Tuning a nanobody against a bacterial repair enzyme

An isoleucine on one of the target's helices sat amid side chains from two loops of the starting nanobody, a greasy spot in a site that also held charged residues and exposed backbone. The target was a bacterial protein-L-isoaspartate O-methyltransferase, an enzyme that helps repair damaged proteins.

Target sequence: MVDIQLKARGISDEKLIAIMAIIPRHLFISGKKPSESYGDYPLSIGCRQTISQPYMVAVMTELLRLTGREKVLEVGTGSGYQTAVLAELAQEVYTVERIPQLLKRSKKLLTELGYPNIYFRSGDGSRGWPEAAPFDSILVTAAASSIPPELKEQLADNGILVIPVGSSSNYQQLTVLRRSGNHFTVESGLGCRFVPLVRE

Starting nanobody: QVKLEESGGGLVQAGGSLRLSCAASGRTSDFRIMGWFRQTPGKERELVAAISRFSVLTHYADSVKGRFTISRDNAKSTVYLQMNSLKPEDTAVYYCAAIEGPSNDMYWGPGTQVTVSS

The predicted pose of the binder on its target:
Amino acid sequence: MVDIQLKARGISDEKLIAIMAIIPRHLFISGKKPSESYGDYPLSIGCRQTISQPYMVAVMTELLRLTGREKVLEVGTGSGYQTAVLAELAQEVYTVERIPQLLKRSKKLLTELGYPNIYFRSGDGSRGWPEAAPFDSILVTAAASSIPPELKEQLADNGILVIPVGSSSNYQQLTVLRRSGNHFTVESGLGCRFVPLVRE
Amino acid sequence: QVKLEESGGGLVQAGGSLRLSCAASGRTSDFRIMGWFRQTPGKERELVAAISRFSVLTHYADSVKGRFTISRDNAKSTVYLQMNSLKPEDTAVYYCAAIEGPSNDMYWGPGTQVTVSS
Repeated sequence: MVDIQLKARGISDEKLIAIMAIIPRHLFISGKKPSESYGDYPLSIGCRQTISQPYMVAVMTELLRLTGREKVLEVGTGSGYQTAVLAELAQEVYTVERIPQLLKRSKKLLTELGYPNIYFRSGDGSRGWPEAAPFDSILVTAAASSIPPELKEQLADNGILVIPVGSSSNYQQLTVLRRSGNHFTVESGLGCRFVPLVRE
Repeated sequence: QVKLEESGGGLVQAGGSLRLSCAASGRTSDFRIMGWFRQTPGKERELVAAISRFSVLTHYADSVKGRFTISRDNAKSTVYLQMNSLKPEDTAVYYCAAIEGPSNDMYWGPGTQVTVSS
């Protein structure tokens, strides 16, 4: 299922195909049949949240260019599907979820799936996780009007940050920020549609 | 240098069994997902089975579910594929693949031929 959807949309990285095939996406989506869980479209996970498309998960993961030694910050744990993909590829994953009910469910699932390298926090992910900073990679799975300054500060030298950026629900672009010393370069890419990053 | 080496292929009658092994070596013993792909001439390689970094999760292609079992021994950096109830359609070159942790690059073995005669 995932293999066909990713290849149909131009994703041919056999590594990502294998990673995404092994993670049972249906477990992250309560009450859905397996066939519905593998459609290339967002599915409801409660709490006014959705699970990201398999294509988008693959694209965001590729943009991080993970080498396997990274300490990764994920802002927006969501269902935990993206979190599981990161845990297969990175050294450690620090994930932040604003919605306590959603975090409780995703933490339980990811722990039961046997991921020993994931650390969870409830709270405002736009402020990062200063106590564990810096991070070699930062992935934000909710759209912001601009890149939160706390996330830029917490990005390690030579780090990569991937975030959907847009001022309206109609126009968002996956944005890649790279750090070199105190200098940041920004590239905009693929159009996307994510739920808003709530900053309080 | 990362090296993957398959063994256990060969000729078998339909309904028979084979066990493939793939030993991985490299700069570290840190191998993430390991798996098996297969390819017949003129077709794309297809994922047959994969086993997670922490050995809890497995995946199988629909065509082999219930007949094939993947396992790994992390101490030996070795992945196995037990192939039961073999069919002529399973005839292919089987490739071992593994993701090495320090690079996150996917590495491939040279492949081993499996031939199932009717």

Residues are numbered sequentially along each chain, not by an antibody scheme. Every structure and outcome here came from computer prediction, and none from an experiment.

That isoleucine was the target's Ile22, and the binder's Ile33, Leu57 and His59 all lay against it. The binder's CDR3 reached the target's Lys15 and the loop from Leu66 to Arg69, while framework residues gathered around the target's Glu14. Each mutant was built from the best design so far, the working design, and compared with it.

The first mutant changed Gly101 to Lys in CDR3, where the glycine had only grazed the target's Thr67 and Gly68. It was a better predicted binder and became the working design. The lysine found no lasting partner, but the binder's Arg45 gained a backbone hydrogen bond to the target's Lys7. Meanwhile the binder's Arg32 lost its bonds to the Gly68 and Leu89 backbones, and Ile33 left Glu88. Replacing a flexible glycine may have steadied the loop, though the contacts do not explain the gain.

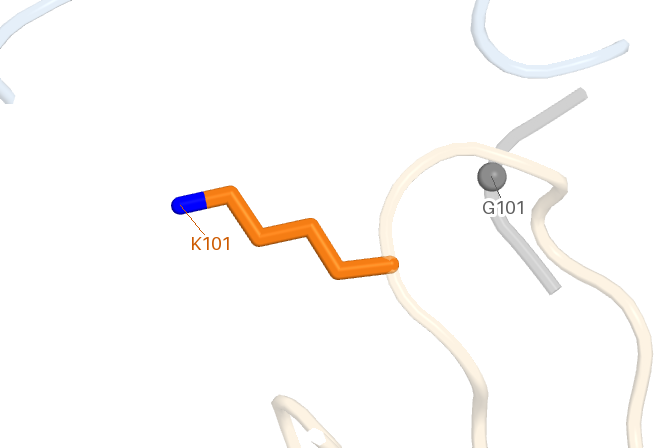
Gly101 to Lys, with the old side chain gray and the new one orange; target residues, blue in these close-ups, are too distant to be drawn here. These views use one predicted model apiece and draw its polar contacts as dashes; the discussion ignores those that don't recur across predictions.

Next came Ser103 to Asn, at a CDR3 position in light contact with the target's Thr67. The edit was predicted to weaken binding. Asparagine did form a hydrogen bond with the target's Arg69, so a new bond was not enough. Its larger amide may have suited this spot less well than serine's compact hydroxyl.

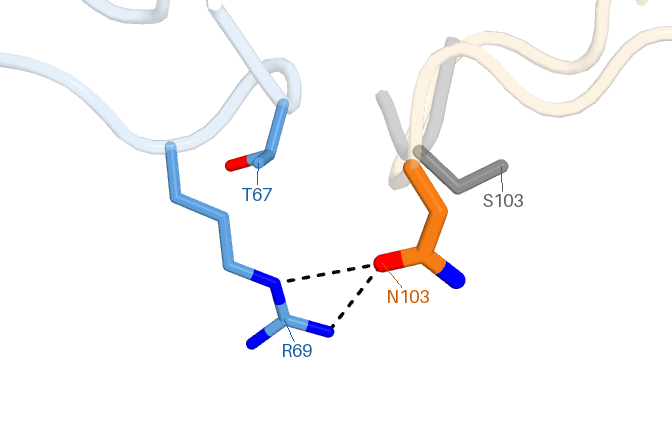
Ser103 to Asn, with the target's Thr67 and Arg69.

One mutant combined Arg32 to His, Ser52 to Gly and Ile99 to Leu. Arg32 had been hydrogen bonded to the target's Glu88 backbone, Ser52 had brushed Ile22, and Ile99 had rested on Lys15 and Ile19. This was a far poorer predicted binder, with no reliable placement on the target. Histidine lacks arginine's reach, glycine loosens a loop and leucine branches differently from isoleucine, but no single edit could be blamed.

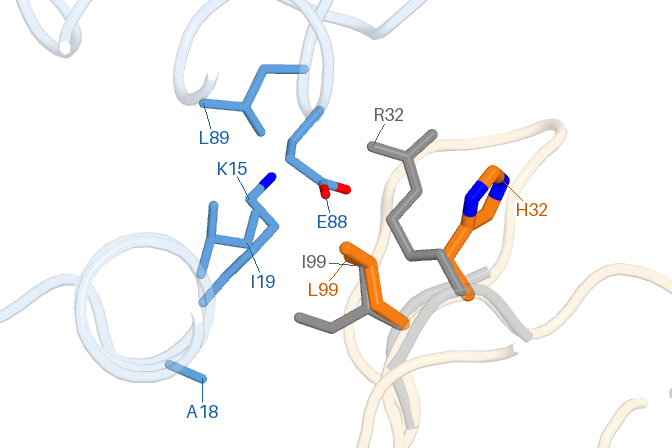
Arg32 to His and Ile99 to Leu, laid onto the earlier design's pose, with the target's Lys15, Ile19, Glu88 and Leu89.

Another changed Ser103 to Ala, again beside the target's Thr67. It was predicted to destabilize the complex severely, and its binding position was uncertain. Alanine is serine without the hydroxyl, so that group may have helped shape CDR3, even though the serine made little direct contact.

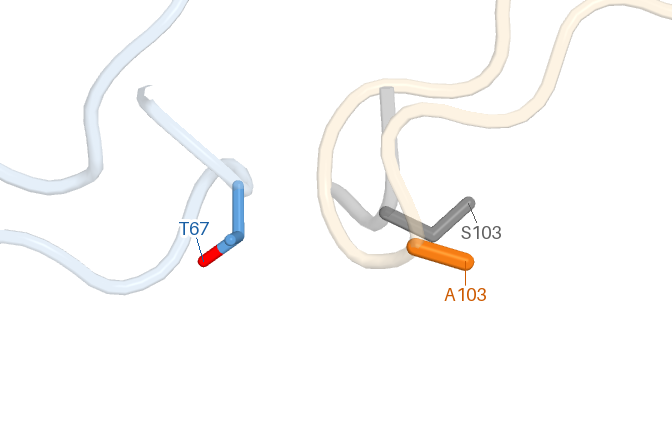
Ser103 to Ala, with the target's Thr67.

In CDR2, Ala50 to Asp altered a residue at the edge of the target's Ile22. The mutant underperformed badly in silico and yielded no trustworthy complex. A larger, polar group was probably hard to accommodate beside this hydrophobic patch, especially a carboxylate that would have to shed water.

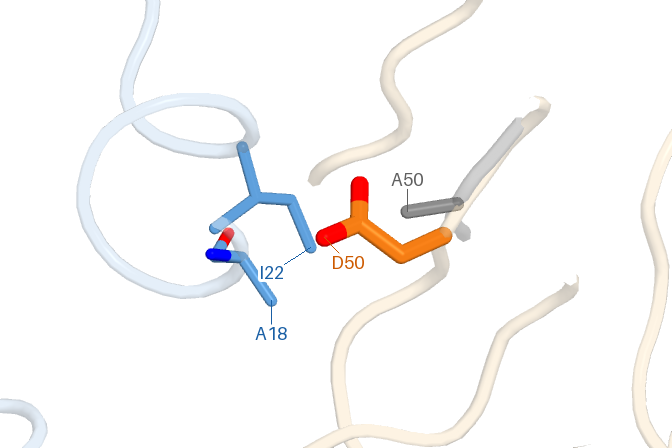
Ala50 to Asp, with the target's Ala18 and Ile22.

Leu57 to Val shortened a CDR2 side chain that lay across the target's Ile22 and Pro24. The change was predicted to diminish binding sharply. Valine still touched Ile22 but no longer met Pro24, suggesting that leucine's length was needed to cover both.

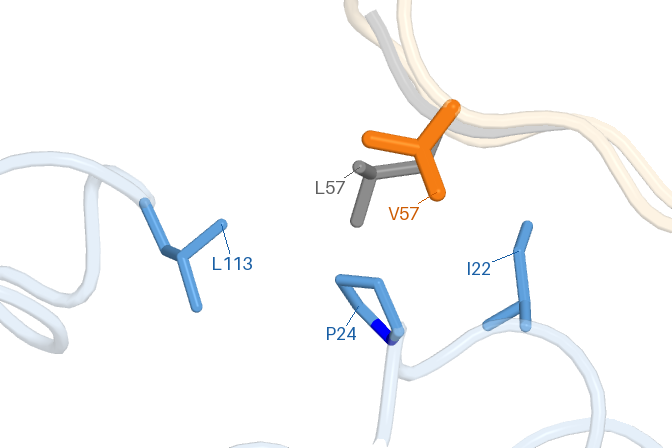
Leu57 to Val, with the target's Ile22, Pro24 and Leu113.

Ala50 to Asn, Thr58 to Arg and Ile99 to Leu were then tried together. The alanine and threonine had both skirted the target's Ile22, while Ile99 contacted Lys15 and Ile19. The combination was predicted to weaken binding greatly, and the nanobody could not be placed with confidence. This fitted a dislike of larger polar groups at position 50, although either companion edit could have contributed.

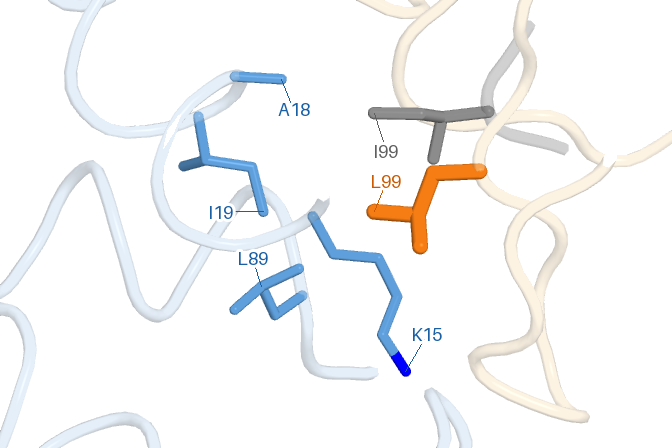
Ile99 to Leu, with the target's Lys15, Ala18, Ile19 and Leu89.

The next mutant carried Leu57 to Pro, His59 to Tyr and Met106 to Asn. Leu57 had covered the target's Ile22 and Pro24. His59 had touched Ala21 and Ile22 and hydrogen bonded to the Ala21 backbone, and Met106 had leaned on Glu14 and Lys15. The result was a much poorer predicted binder, without a dependable bound structure. Proline is shorter than leucine, tyrosine bulkier than histidine and asparagine more polar than methionine, so any of these could have upset the fit.

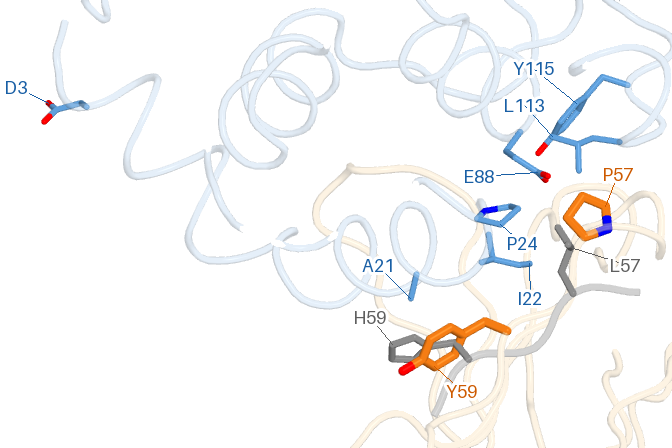
Leu57 to Pro and His59 to Tyr, with target residues including Ala21, Ile22 and Pro24.

Asn104 to Arg changed a well-connected CDR3 residue. The asparagine had nestled among the target's Lys15, Thr67 and Leu89, bonding to Lys15 through its own backbone and also to the backbone of Leu89. Arginine was predicted to destabilize the complex heavily, leaving the docking uncertain. A long, positive side chain probably could not fit where the short amide had, particularly near Lys15.

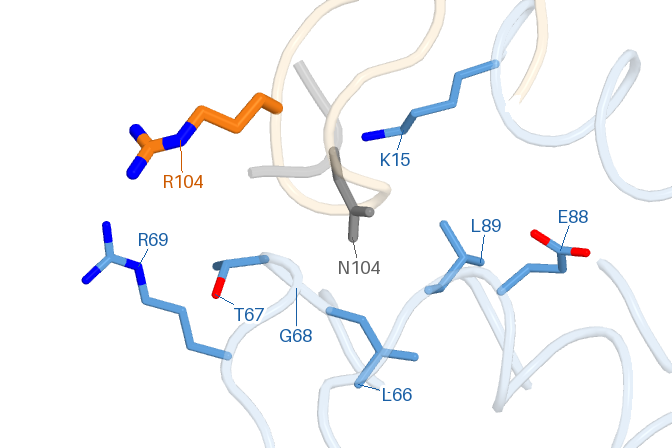
Asn104 to Arg, laid onto the earlier design's pose, with target residues including Lys15, Thr67 and Leu89.

Ile99 to Val trimmed a carbon from the binder side chain that spanned the target's Lys15 and Ile19. This mutant underperformed in silico. Valine kept Lys15 but lost Ile19, which likely cost some hydrophobic contact. Together with the leucine mutants, it hinted that isoleucine's exact shape mattered, though leucine was never tested alone.

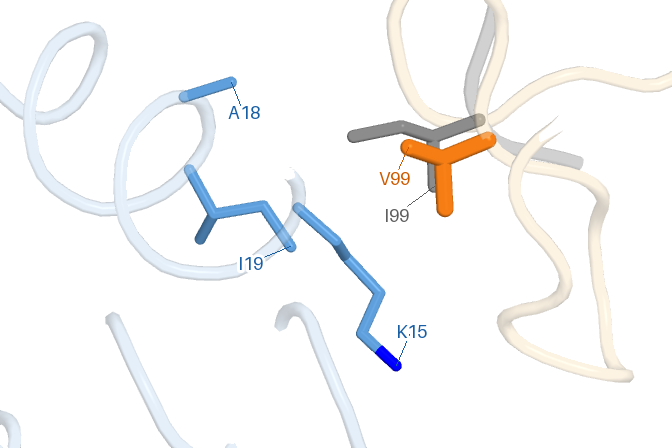
Ile99 to Val, with the target's Lys15, Ala18 and Ile19.

Pro102 to Leu replaced a CDR3 residue that sat loosely by the target's Thr67 and Gly68. The edit was predicted to diminish binding. Yet the leucine's backbone bonded to the target's Arg69, the binder's Arg32 picked up Gly68 and Leu89, and Asn104 bonded to the Leu66 backbone. These contacts do not account for the loss. Perhaps leucine gave up proline's rigidity while offering the charged Arg69 no side-chain partner.

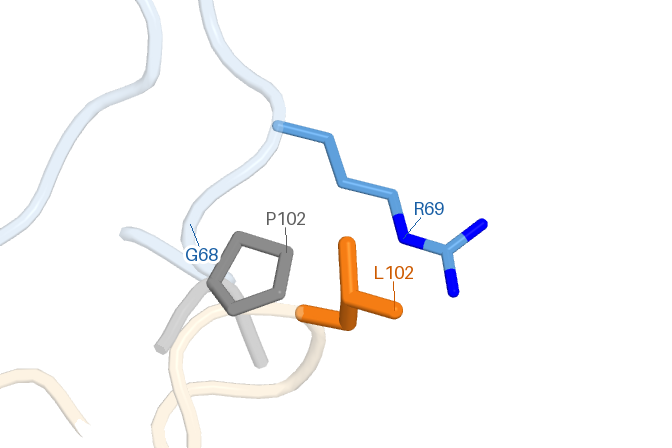
Pro102 to Leu, with the target's Gly68 and Arg69.

Arg32 to Ile, Leu57 to Pro and Pro102 to Thr followed as a group. The old residues had, respectively, bonded to the target's Glu88 backbone, covered Ile22 and Pro24, and skimmed Thr67 and Gly68. The mutant underperformed by a wide margin in silico, with no convincing bound arrangement. Isoleucine cannot make arginine's side-chain hydrogen bonds, and position 57 had already proved sensitive to shortening, but the effects could not be separated.

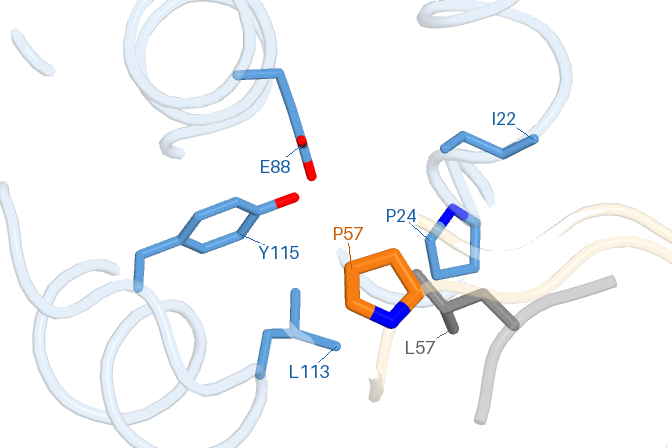
Leu57 to Pro, with target residues including Ile22, Pro24 and Tyr115.

Phe54 to Leu changed a CDR2 residue that had touched the target's Tyr115, Pro116 and Asn117 at the start but held no consistent contact in the working design. The edit was predicted to strengthen binding, and the working design now carried Leu54 as well as Lys101. Leucine had no stable contact either, although the binder's Lys101 gained a hydrogen bond to the target's Ala90 backbone. The benefit may have been indirect, with a smaller side chain letting the loops settle differently.

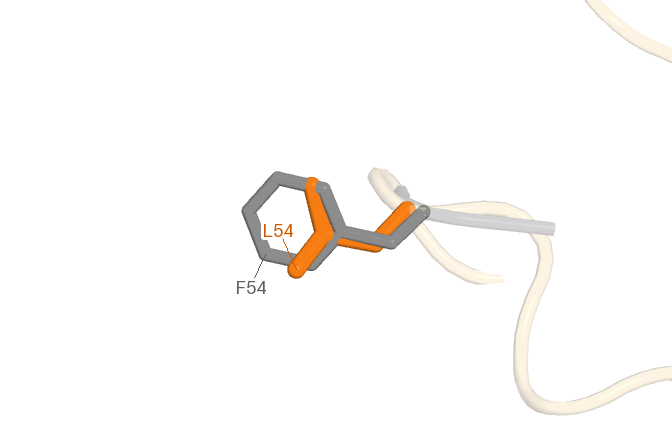
Phe54 to Leu, with no target residue near enough to be drawn.

Another mutant joined Ile33 to Val, Ile51 to Leu and Thr58 to Arg. Ile33, in CDR1, had pressed against the target's Ile19 and Ile22, while the other two only bordered Ile22. It was a poorer predicted binder. The new residues kept those same contacts. The binder's Arg32 gained Leu89 and bonds to the Gly68 and Glu88 backbones, whereas Lys101 lost its bonds to the Glu88 and Ala90 backbones. This exchange did not reveal which edit was responsible.

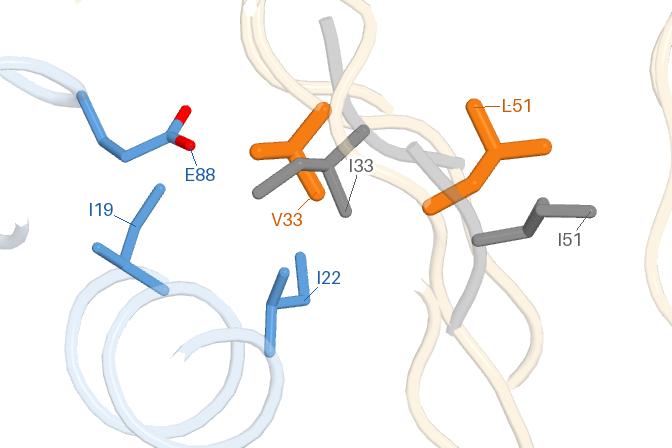
Ile33 to Val and Ile51 to Leu, with the target's Ile19, Ile22 and Glu88.

Ile33 to Val was also tried with Pro102 to Glu and Ser103 to Thr. Ile33 had contacted the target's Ile19 and Ile22, Pro102 had hovered near Thr67, Gly68 and Arg69, and Ser103 had grazed Thr67. This combination was predicted to boost binding, and all three edits were kept. Val33 held both isoleucines, Glu102 formed a salt bridge with Arg69, and Thr103 bonded to Thr67 backbone to backbone.

The binder's Arg32 again gained bonds to the Gly68 and Glu88 backbones as Lys101 lost its own, and Asn104 stopped leaning on Leu89. Since the Arg32 and Lys101 exchange also appeared in the previous mutant, it was unlikely to explain the gain. More plausibly, glutamate complemented Arg69 while threonine preserved the compact hydroxyl that asparagine and alanine lacked, but none of these edits was tested alone.

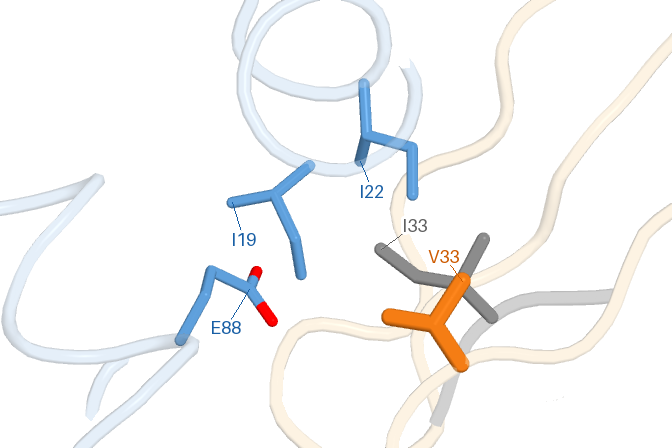
Ile33 to Val, with the target's Ile19, Ile22 and Glu88.

That mutant was the best overall, a far better predicted binder than the start, with a confidently modelled interface. It carried Ile33 to Val, Phe54 to Leu, Gly101 to Lys, Pro102 to Glu and Ser103 to Thr.

Final nanobody: QVKLEESGGGLVQAGGSLRLSCAASGRTSDFRVMGWFRQTPGKERELVAAISRLSVLTHYADSVKGRFTISRDNAKSTVYLQMNSLKPEDTAVYYCAAIEKETNDMYWGPGTQVTVSS

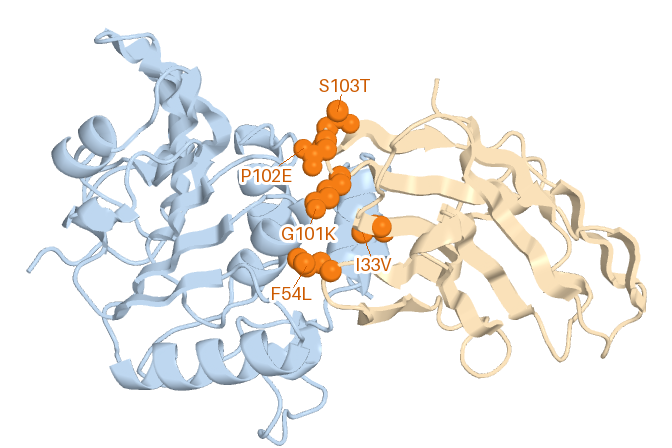
The final complex, with the target pale blue, the binder pale orange and side chains that differ from the start as orange spheres.

The predictions favor close hydrophobic cover for the target's Ile19, Ile22 and Pro24, supplied by the binder's Val33, Leu57 and Ile99, with a small Ala50 and with His59 bonding to the Ala21 backbone. Along the target's loop from Leu66 to Arg69, they favor a compact Asn104, a small hydroxyl at binder position 103 and probably an acid at 102. Lys101 and Leu54 were preferred for less obvious reasons, though Leu54 finally lay against the target's Tyr115 and Pro116.

The best model also had the binder's Arg32 bonding to the Gly68 and Glu88 backbones, Ser52 and Ser55 bonding to Glu88, and Arg45, Phe37, Met106 and Trp108 surrounding the target's Glu14. The predictions argue against shortening binder residues 57 or 99, placing a charge at 50, putting a long positive side chain at 104, giving up the hydroxyl at 103 or using leucine at 102.